An antibody Fv against SdhE, one edit at a time

The surface this antibody covered on SdhE, an FAD assembly factor from a Gammaproteobacteria bacterium, was built from helices and short stretches of loop. It presented aromatic rings, aliphatic side chains and charges of both signs, so different parts of the binder faced quite different chemistry.

The target sequence: MQTQTRDFSRLYWQCRRGMLELDLLLQGFMERRYHLLTRPQQRAFEQLLATSDQLLLEYLMGRTVPIDTEVANIVQQIRKAAEDQG

The starting heavy and light variable domains: VH: QVQLVQSGAEVKKPGASVKVSCKASGYTFPYAFFNWMRQAPGQGLEWMGWIATRSGITTYADKFQGRVTFTLDTSISTAYMELSRLRSDDTAVYYCARYGHSEDTGEREVIWGQGTLVTVSS VL: DVVMTQSPLSLPVTLGQPASISCRSSQSLLQSNGITLLHWYLQKPGQSPQLLIYEVSNRYSGVPDRFSGSGSGTDFTLKISRVEAEDVGVYYCMQESGVSSTFGQGTKLEIK

Predicted structure:
Amino acid sequence: MQTQTRDFSRLYWQCRRGMLELDLLLQGFMERRYHLLTRPQQRAFEQLLATSDQLLLEYLMGRTVPIDTEVANIVQQIRKAAEDQG
Amino acid sequence: QVQLVQSGAEVKKPGASVKVSCKASGYTFPYAFFNWMRQAPGQGLEWMGWIATRSGITTYADKFQGRVTFTLDTSISTAYMELSRLRSDDTAVYYCARYGHSEDTGEREVIWGQGTLVTVSS
Amino acid sequence: DVVMTQSPLSLPVTLGQPASISCRSSQSLLQSNGITLLHWYLQKPGQSPQLLIYEVSNRYSGVPDRFSGSGSGTDFTLKISRVEAEDVGVYYCMQESGVSSTFGQGTKLEIK
């Protein structure tokens, strides 16, 4: 737990972006879903967080699909998790 | 405009604890990271860690791990830093800083509190 | 921990002249997302620090355009094109990593 808590804190901090909309989507996903992900899915989320704000917004708006299938699946999970908020 | 108002100066003896409060303008408290820093007299700035207001998740600098605790009271828009087992070299001005976004524009917003002098002397 | 080293530590400057402050990190600050979380703060006498430049080169809101930042990797520079009396204070560079953040030692800018 403590080792995973430190990694979780690092990733949670990386959910801080230059756009409030990204902060809301990514932090919300981390809180609700991250612990439910398999290790490969967690790595795909980390890979998604390495994406620039501009491209990340394009992914989350559904305008562009990531080439990596596991990253694309994570994007769809984030978009689906956000659908009830608006 | 968001402002951070910290609690007043404190004088403590070695071995005691201190709890510094940092009150934010009410409605803009969520979705931010509160960083805590300190500055010993005549010295530079030292980072102590952060707490995220949405989740309460914390990270503490290694130097302070085990002695510092960050907490929140969201009902009064206030962040707290508690430092235990005080030593004379903990004498410093303690700052909170909110890293977040303006609700009006969505732009980056970085606001520091005025600082709280904590003096540790026997 | 990442060590941030500033030079000079003391910088007397004539009003209207340029000033330059160097900041060097012990390891690269370039993150995998292409962002470098290197920031510059000014602490004026008797005041809390205030953000000047974030992410190497972006001026924070309200900061005059005579302030500019540059650099990459491990070497960063803050420049003031024409120093004004209000620029007096201590300048700090700072890196963020999410698990450890560190400040440089500070550079005291004074008008001579």

Residues are numbered sequentially along each chain, not by an antibody numbering scheme. Those labeled heavy or light belong to the binder, and all others belong to SdhE. Each variant made one edit to the working design, meaning the best design up to that point, and was compared with it. All structures and outcomes came from computation, and none was measured in an experiment.

The first variant changed I to V at position 57 of the heavy chain, and the calculation had no real preference between the two. In CDR-H2, the isoleucine had rested against F8 and Y12, two aromatic residues on a target helix. Valine, one carbon smaller, kept F8 but no longer reached Y12, and heavy R54 lost its contact with Q27. A slightly smaller hydrophobic side chain seemed adequate here, but with nothing gained, the starting design remained the working design.

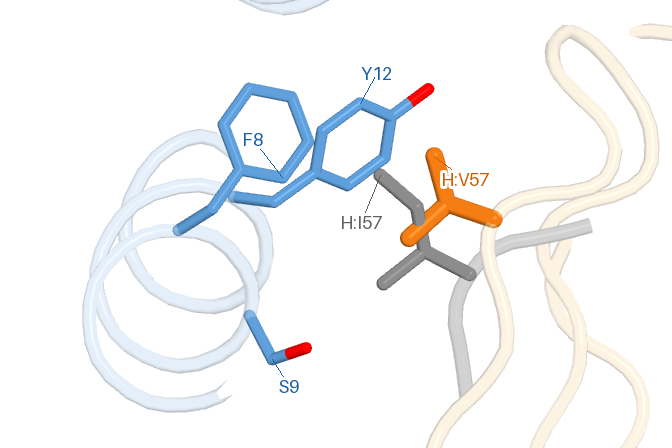
The I to V edit at heavy position 57, with the old side chain in gray, the new one in orange, and target residues F8, S9 and Y12 in blue. These views use one predicted model apiece and draw its polar contacts as dashes; some don't hold up in repeat predictions, and the text doesn't count them.

An edit of I to Y at the same heavy position 57 also came out about even. Tyrosine lay against F8 and S9 instead of F8 and Y12, and the contacts around it shifted. Heavy W50 picked up Y12, heavy T59 formed a hydrogen bond to S9, and heavy Y99 met W13, while light L37 lost W13. These gains and losses may have offset one another, and the isoleucine stayed.

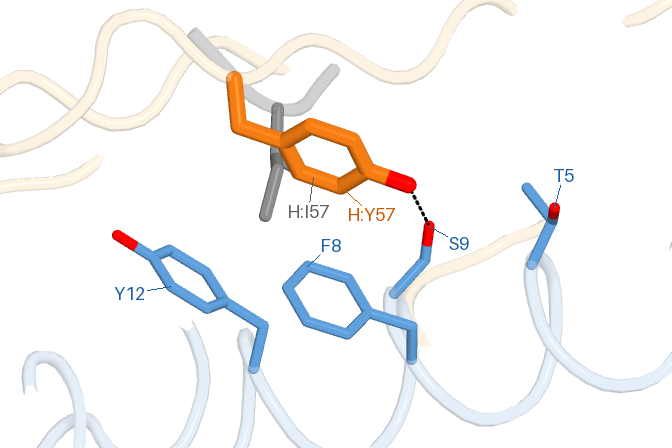
The I to Y edit at heavy position 57, beside target residues T5, F8, S9 and Y12.

In CDR-H3, H to Y at heavy position 101 was strongly disfavored by the calculation. The histidine had sat against M19 and L20 while forming hydrogen bonds to D23 and the backbone of R17. The tyrosine variant could not be placed reliably on the target, so its contacts were unknown. A likely explanation is that histidine's compact ring, with its two nitrogens, could serve two polar partners in a way that a longer side chain with one hydroxyl could not.

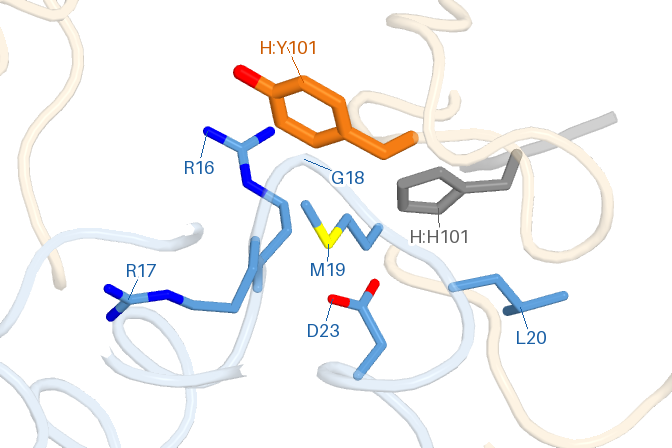
The H to Y edit at heavy position 101, overlaid on the earlier design's pose, with target residues R16 through L20 and D23.

The calculation also strongly disfavored F to L at heavy position 33, in CDR-H1. Phenylalanine had touched Y12, W13 and R16 together, and with leucine no dependable model of the complex emerged. Leucine is hydrophobic too, but it lacks the flat face that fits well against other rings and against arginine. That suggested shape mattered here as well as hydrophobicity.

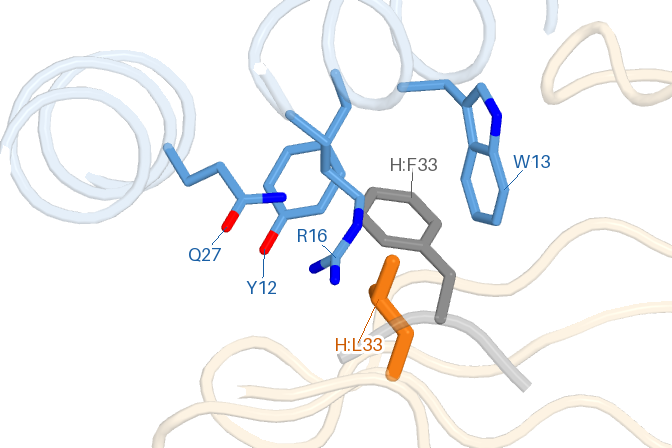
The F to L edit at heavy position 33, among target residues Y12, W13, R16 and Q27.

On the light chain, Q to D at position 31 was disfavored by a wide margin. This CDR-L1 glutamine had only grazed W13, yet the aspartate variant had no trustworthy placement on SdhE. So slight a contact did not explain so large an effect. The shorter, charged side chain may have disturbed the loop or been poorly accommodated near the tryptophan.

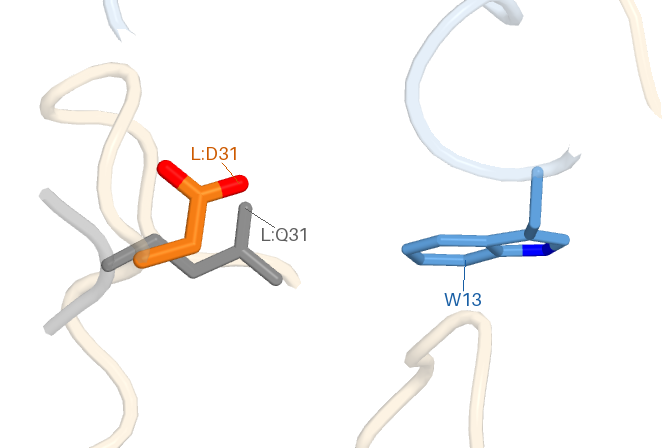
The Q to D edit at light position 31, overlaid on the earlier design's pose, near target residue W13.

Changing R to Y at heavy position 54, in CDR-H2, gave a variant that the calculation heavily disfavored. Arginine had lain along Q27 and E31 and made a salt bridge with E31, although it also sat near the positive charge of R32. With tyrosine, the arrangement of the complex was uncertain. A neutral ring would remove both the repulsion and the salt bridge, and the salt bridge was plausibly worth more.

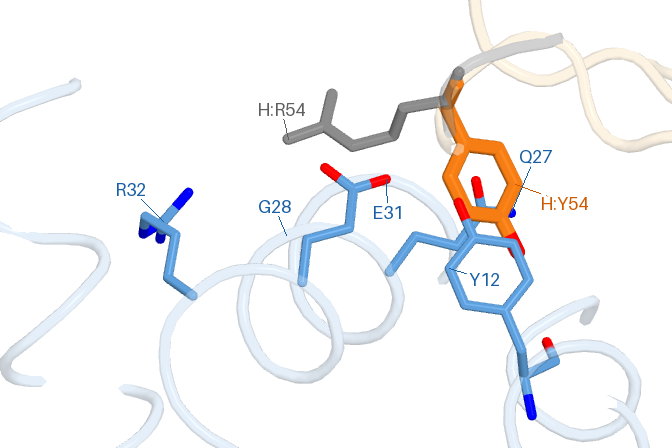
The R to Y edit at heavy position 54, overlaid on the earlier design's pose, with target residues including Q27, E31 and R32.

V to W at light position 99, in CDR-L3, was neither favored nor disfavored. Tryptophan leaned on R10 just as valine had. Elsewhere, the backbone of heavy T58 gained a hydrogen bond to Q4, and heavy R54 lost contact with Q27. The much larger side chain found no new partner of its own, and the edit was not carried forward.

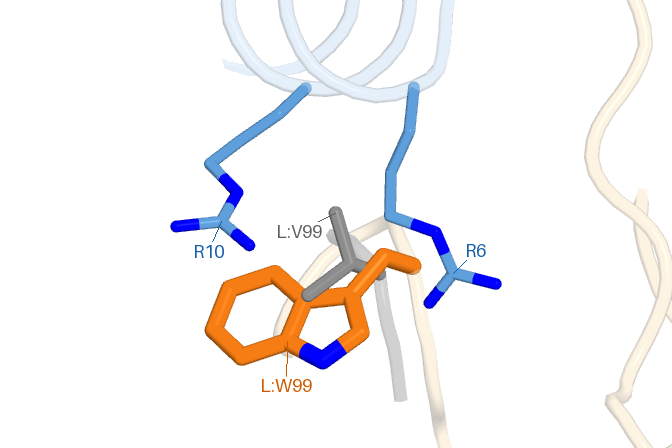
The V to W edit at light position 99, with target residues R6 and R10.

One residue away, G to P at light position 98 was favored by the calculation. Glycine, which has no side chain, had made only glancing contact with W13, whereas the proline ring fitted against both R10 and W13. Heavy R108 also no longer sat close to the like charge of R16, though heavy R54 lost Q27. Proline may have helped by filling space beside the tryptophan and by stiffening CDR-L3. This variant became the working design.

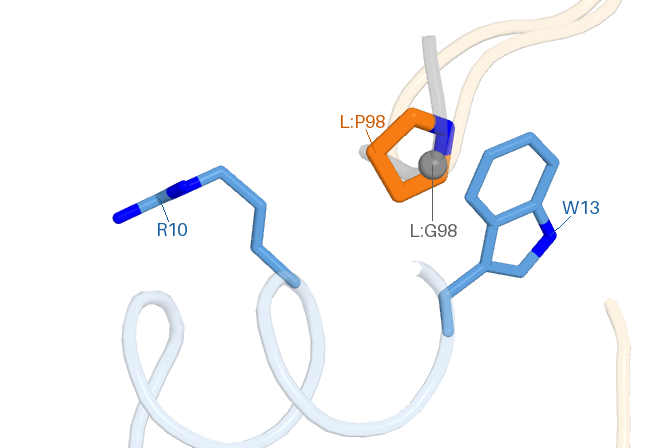
The G to P edit at light position 98, with target residues R10 and W13.

With light P98 in place, I to Y at heavy position 57 came up again, and this time it was strongly disfavored. In the working design the isoleucine touched Q4, F8, S9 and Y12, while the tyrosine variant yielded no reliable complex. The contacts did not show why a previously neutral edit now cost so much. Perhaps the adjusted interface had less room to rearrange around a large ring. Tolerance in one background evidently did not guarantee tolerance in another.

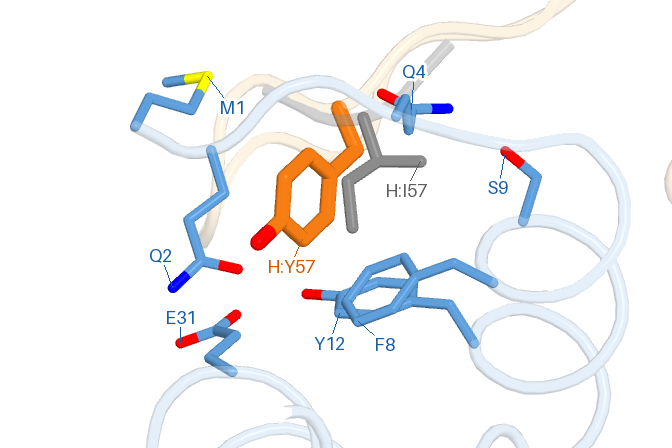
The I to Y edit at heavy position 57, with target residues including Q4, F8, S9 and Y12.

The next variant carried F to Q at heavy position 33, and the calculation sharply disfavored it. No clear placement was found to compare with phenylalanine's contacts on Y12, W13 and R16. Glutamine is flexible and polar, and it was probably a poor substitute for a rigid ring between those side chains.

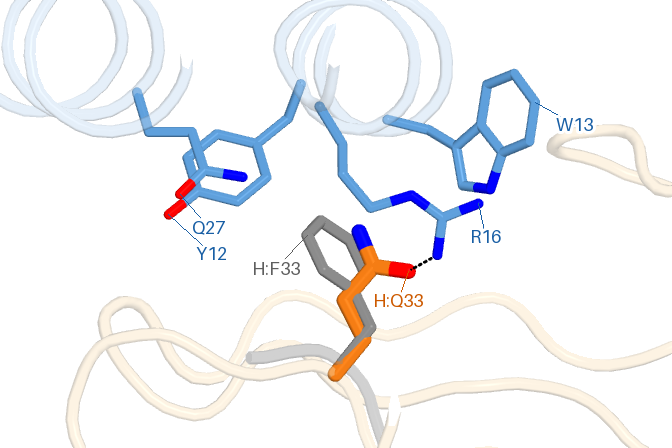
The F to Q edit at heavy position 33, with target residues Y12, W13, R16 and Q27.

F to L at heavy position 33, now made alongside light P98, was again strongly disfavored. As before, trading away the ring that met Y12, W13 and R16 left the complex poorly defined. The proline's added contact with W13 apparently could not make up for it.

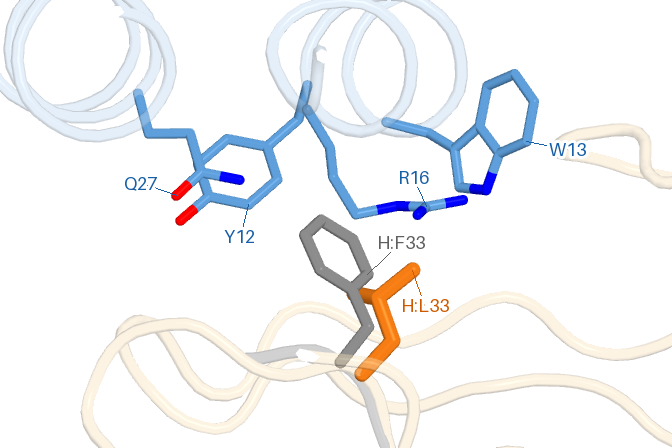
The F to L edit at heavy position 33, shown against target residues Y12, W13, R16 and Q27.

Back in CDR-H2, S to P at heavy position 55 was favored by the calculation. Serine had touched Y12 and E31 and made a hydrogen bond to Y12. Proline kept only the nonpolar contact with Y12, but the backbone of heavy R54 now formed a hydrogen bond to that tyrosine, and heavy Y31 gained one to E31. Because proline restricts the backbone, it may have held the loop in a shape that let its neighbors supply the polar contacts. Heavy P55 joined light P98 in the working design.

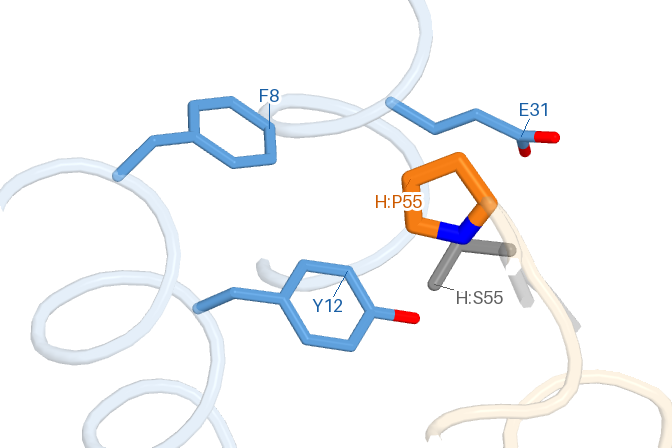
The S to P edit at heavy position 55, with target residues F8, Y12 and E31.

E to Q at light position 96, in CDR-L3, was strongly disfavored. Glutamate had contacted W13 and formed a salt bridge with R16. Glutamine preserved the W13 contact but not the salt bridge, and heavy R54 also lost its close fit against E31. Since the two side chains are nearly the same size and shape, the comparison pointed to the negative charge opposite R16 as the important feature.

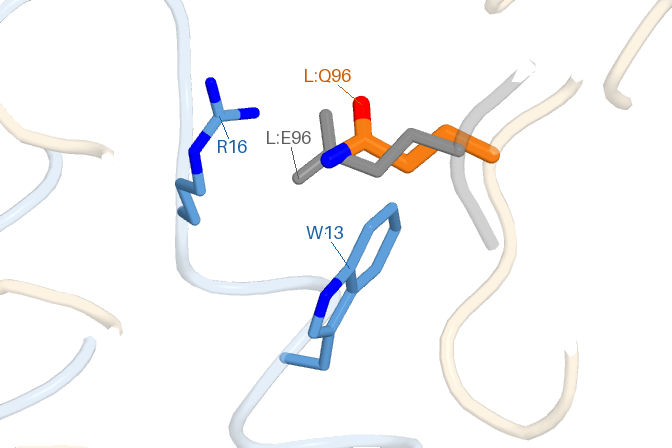
The E to Q edit at light position 96, with target residues W13 and R16.

In CDR-H3, Y to Q at heavy position 99 left the calculation indifferent. Tyrosine had only brushed R16, while glutamine settled against it and added a hydrogen bond. A new hydrogen bond need not be a net gain, since both partners give up bonds to water to make it, and that may have been the case here. The working design kept its tyrosine.

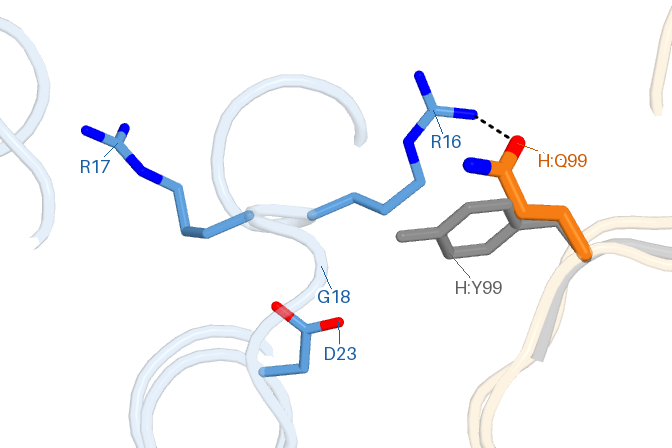
The Y to Q edit at heavy position 99, with target residues R16, R17, G18 and D23.

The variant with I to T at heavy position 57 was disfavored by the calculation. Isoleucine had lain against F8, S9 and Y12. Threonine still reached both rings and made a hydrogen bond to S9, as did the backbone of heavy T58. Valine, which has almost the same shape, had been tolerated in the starting design, so the cost may have come from placing a hydroxyl beside an aromatic patch, although the backgrounds differed.

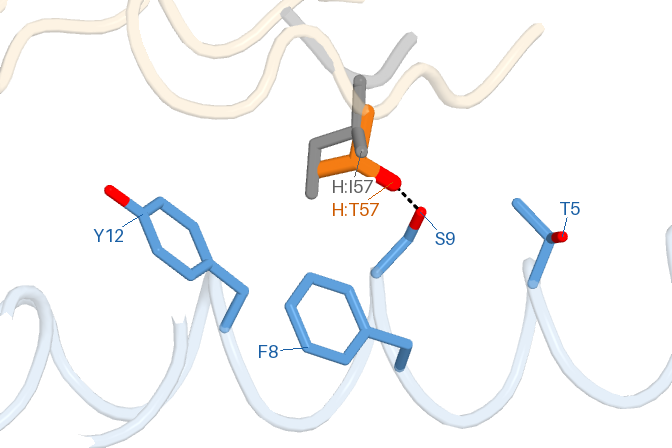
The I to T edit at heavy position 57, with target residues T5, F8, S9 and Y12.

Heavy position 33 was then changed from F to E, an edit the calculation strongly disfavored. Glutamate could in principle have paired with R16, but no credible arrangement of the complex resulted. Phenylalanine had also covered Y12 and W13, and burying a charge against those rings would probably have been costly.

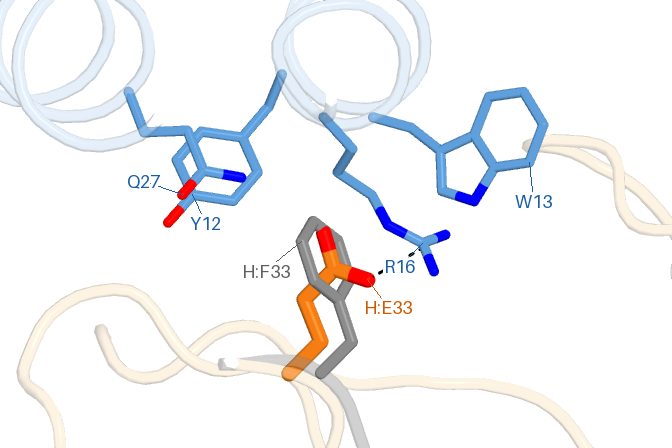
The F to E edit at heavy position 33, with target residues Y12, W13, R16 and Q27.

In CDR-L1, I to K at light position 35 was favored. Isoleucine had scarcely reached D53, whereas the longer lysine lay against it and formed a salt bridge. No other contacts were gained or lost, so the likeliest reason was the replacement of a little-used hydrophobic side chain with a charge matching its neighbor on the target. Light K35 was carried into the working design along with the two prolines.

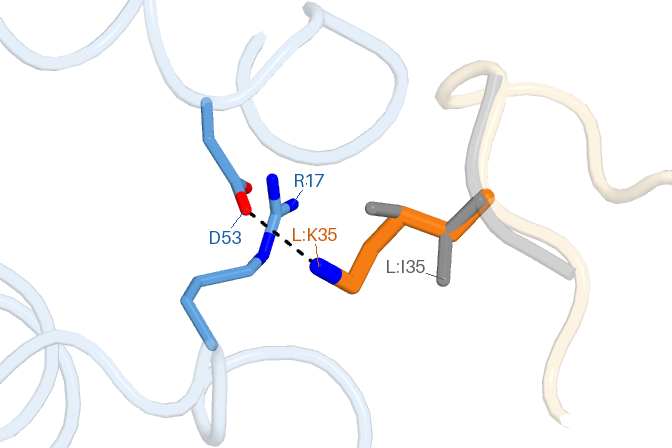
The I to K edit at light position 35, with target residues R17 and D53.

F to S at heavy position 33 was disfavored by the calculation. The small serine lost Y12 and W13 and retained only a faint contact with R16, presumably leaving a gap where the ring had been. The penalty was smaller than with leucine, glutamine or glutamate. Serine may have been easier to accommodate, or the working design may by then have been better able to absorb the loss, and these variants could not separate the two possibilities.

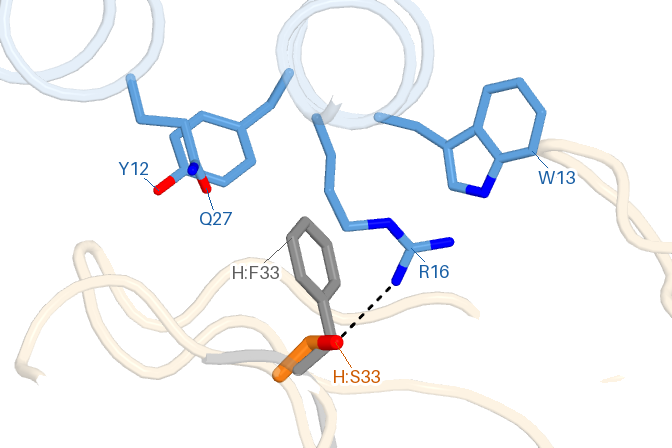
The F to S edit at heavy position 33, with target residues Y12, W13, R16 and Q27.

The best design overall carried three edits: G to P at light position 98, S to P at heavy position 55, and I to K at light position 35. The calculation strongly favored it over the starting design, and its interface was predicted with confidence.

Its sequences: VH: QVQLVQSGAEVKKPGASVKVSCKASGYTFPYAFFNWMRQAPGQGLEWMGWIATRPGITTYADKFQGRVTFTLDTSISTAYMELSRLRSDDTAVYYCARYGHSEDTGEREVIWGQGTLVTVSS VL: DVVMTQSPLSLPVTLGQPASISCRSSQSLLQSNGKTLLHWYLQKPGQSPQLLIYEVSNRYSGVPDRFSGSGSGTDFTLKISRVEAEDVGVYYCMQESPVSSTFGQGTKLEIK

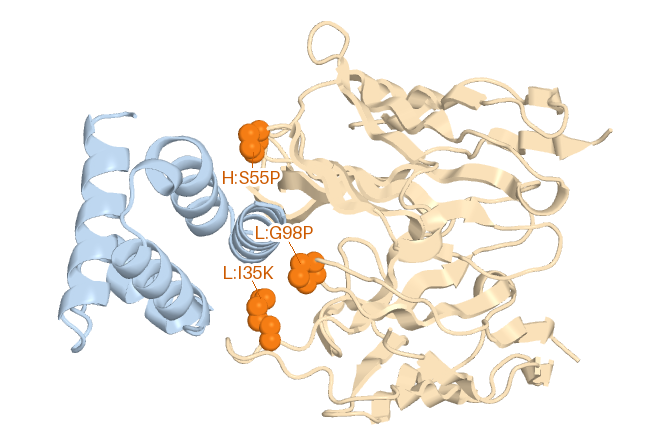
The whole final complex, with SdhE in pale blue, the binder in pale orange, and the side chains that differ from the start as orange spheres.

Taken together, the predictions favored a binder that covered the target's F8, Y12 and W13 with well-fitted nonpolar side chains. Heavy F33 was central, reaching Y12, W13 and R16 at once, and every replacement tried there was disfavored. Heavy position 57 was best served by a medium-sized hydrophobic residue such as isoleucine. Prolines at heavy 55 and light 98 set compact, rigid rings against Y12 and W13, respectively. Heavy W50 and light L37 also flanked W13, and heavy F29 and heavy Y31 covered the area around L24, though no edit tested those four.

Around that core, the predictions favored matched polar partners: a negative light E96 for R16, a positive heavy R54 for E31, a positive light K35 for D53, and heavy H101 lying along the G18 to L20 stretch with a hydrogen bond to D23. They argued against neutralizing light 96 or heavy 54, putting tyrosine at heavy 101, placing an acid at heavy 33 or light 31, and relying on a bulky or polar residue at heavy 57. Extra bulk or an extra hydrogen bond did not in itself improve predicted binding, which depended more on whether a side chain's shape and charge suited the part of SdhE it faced.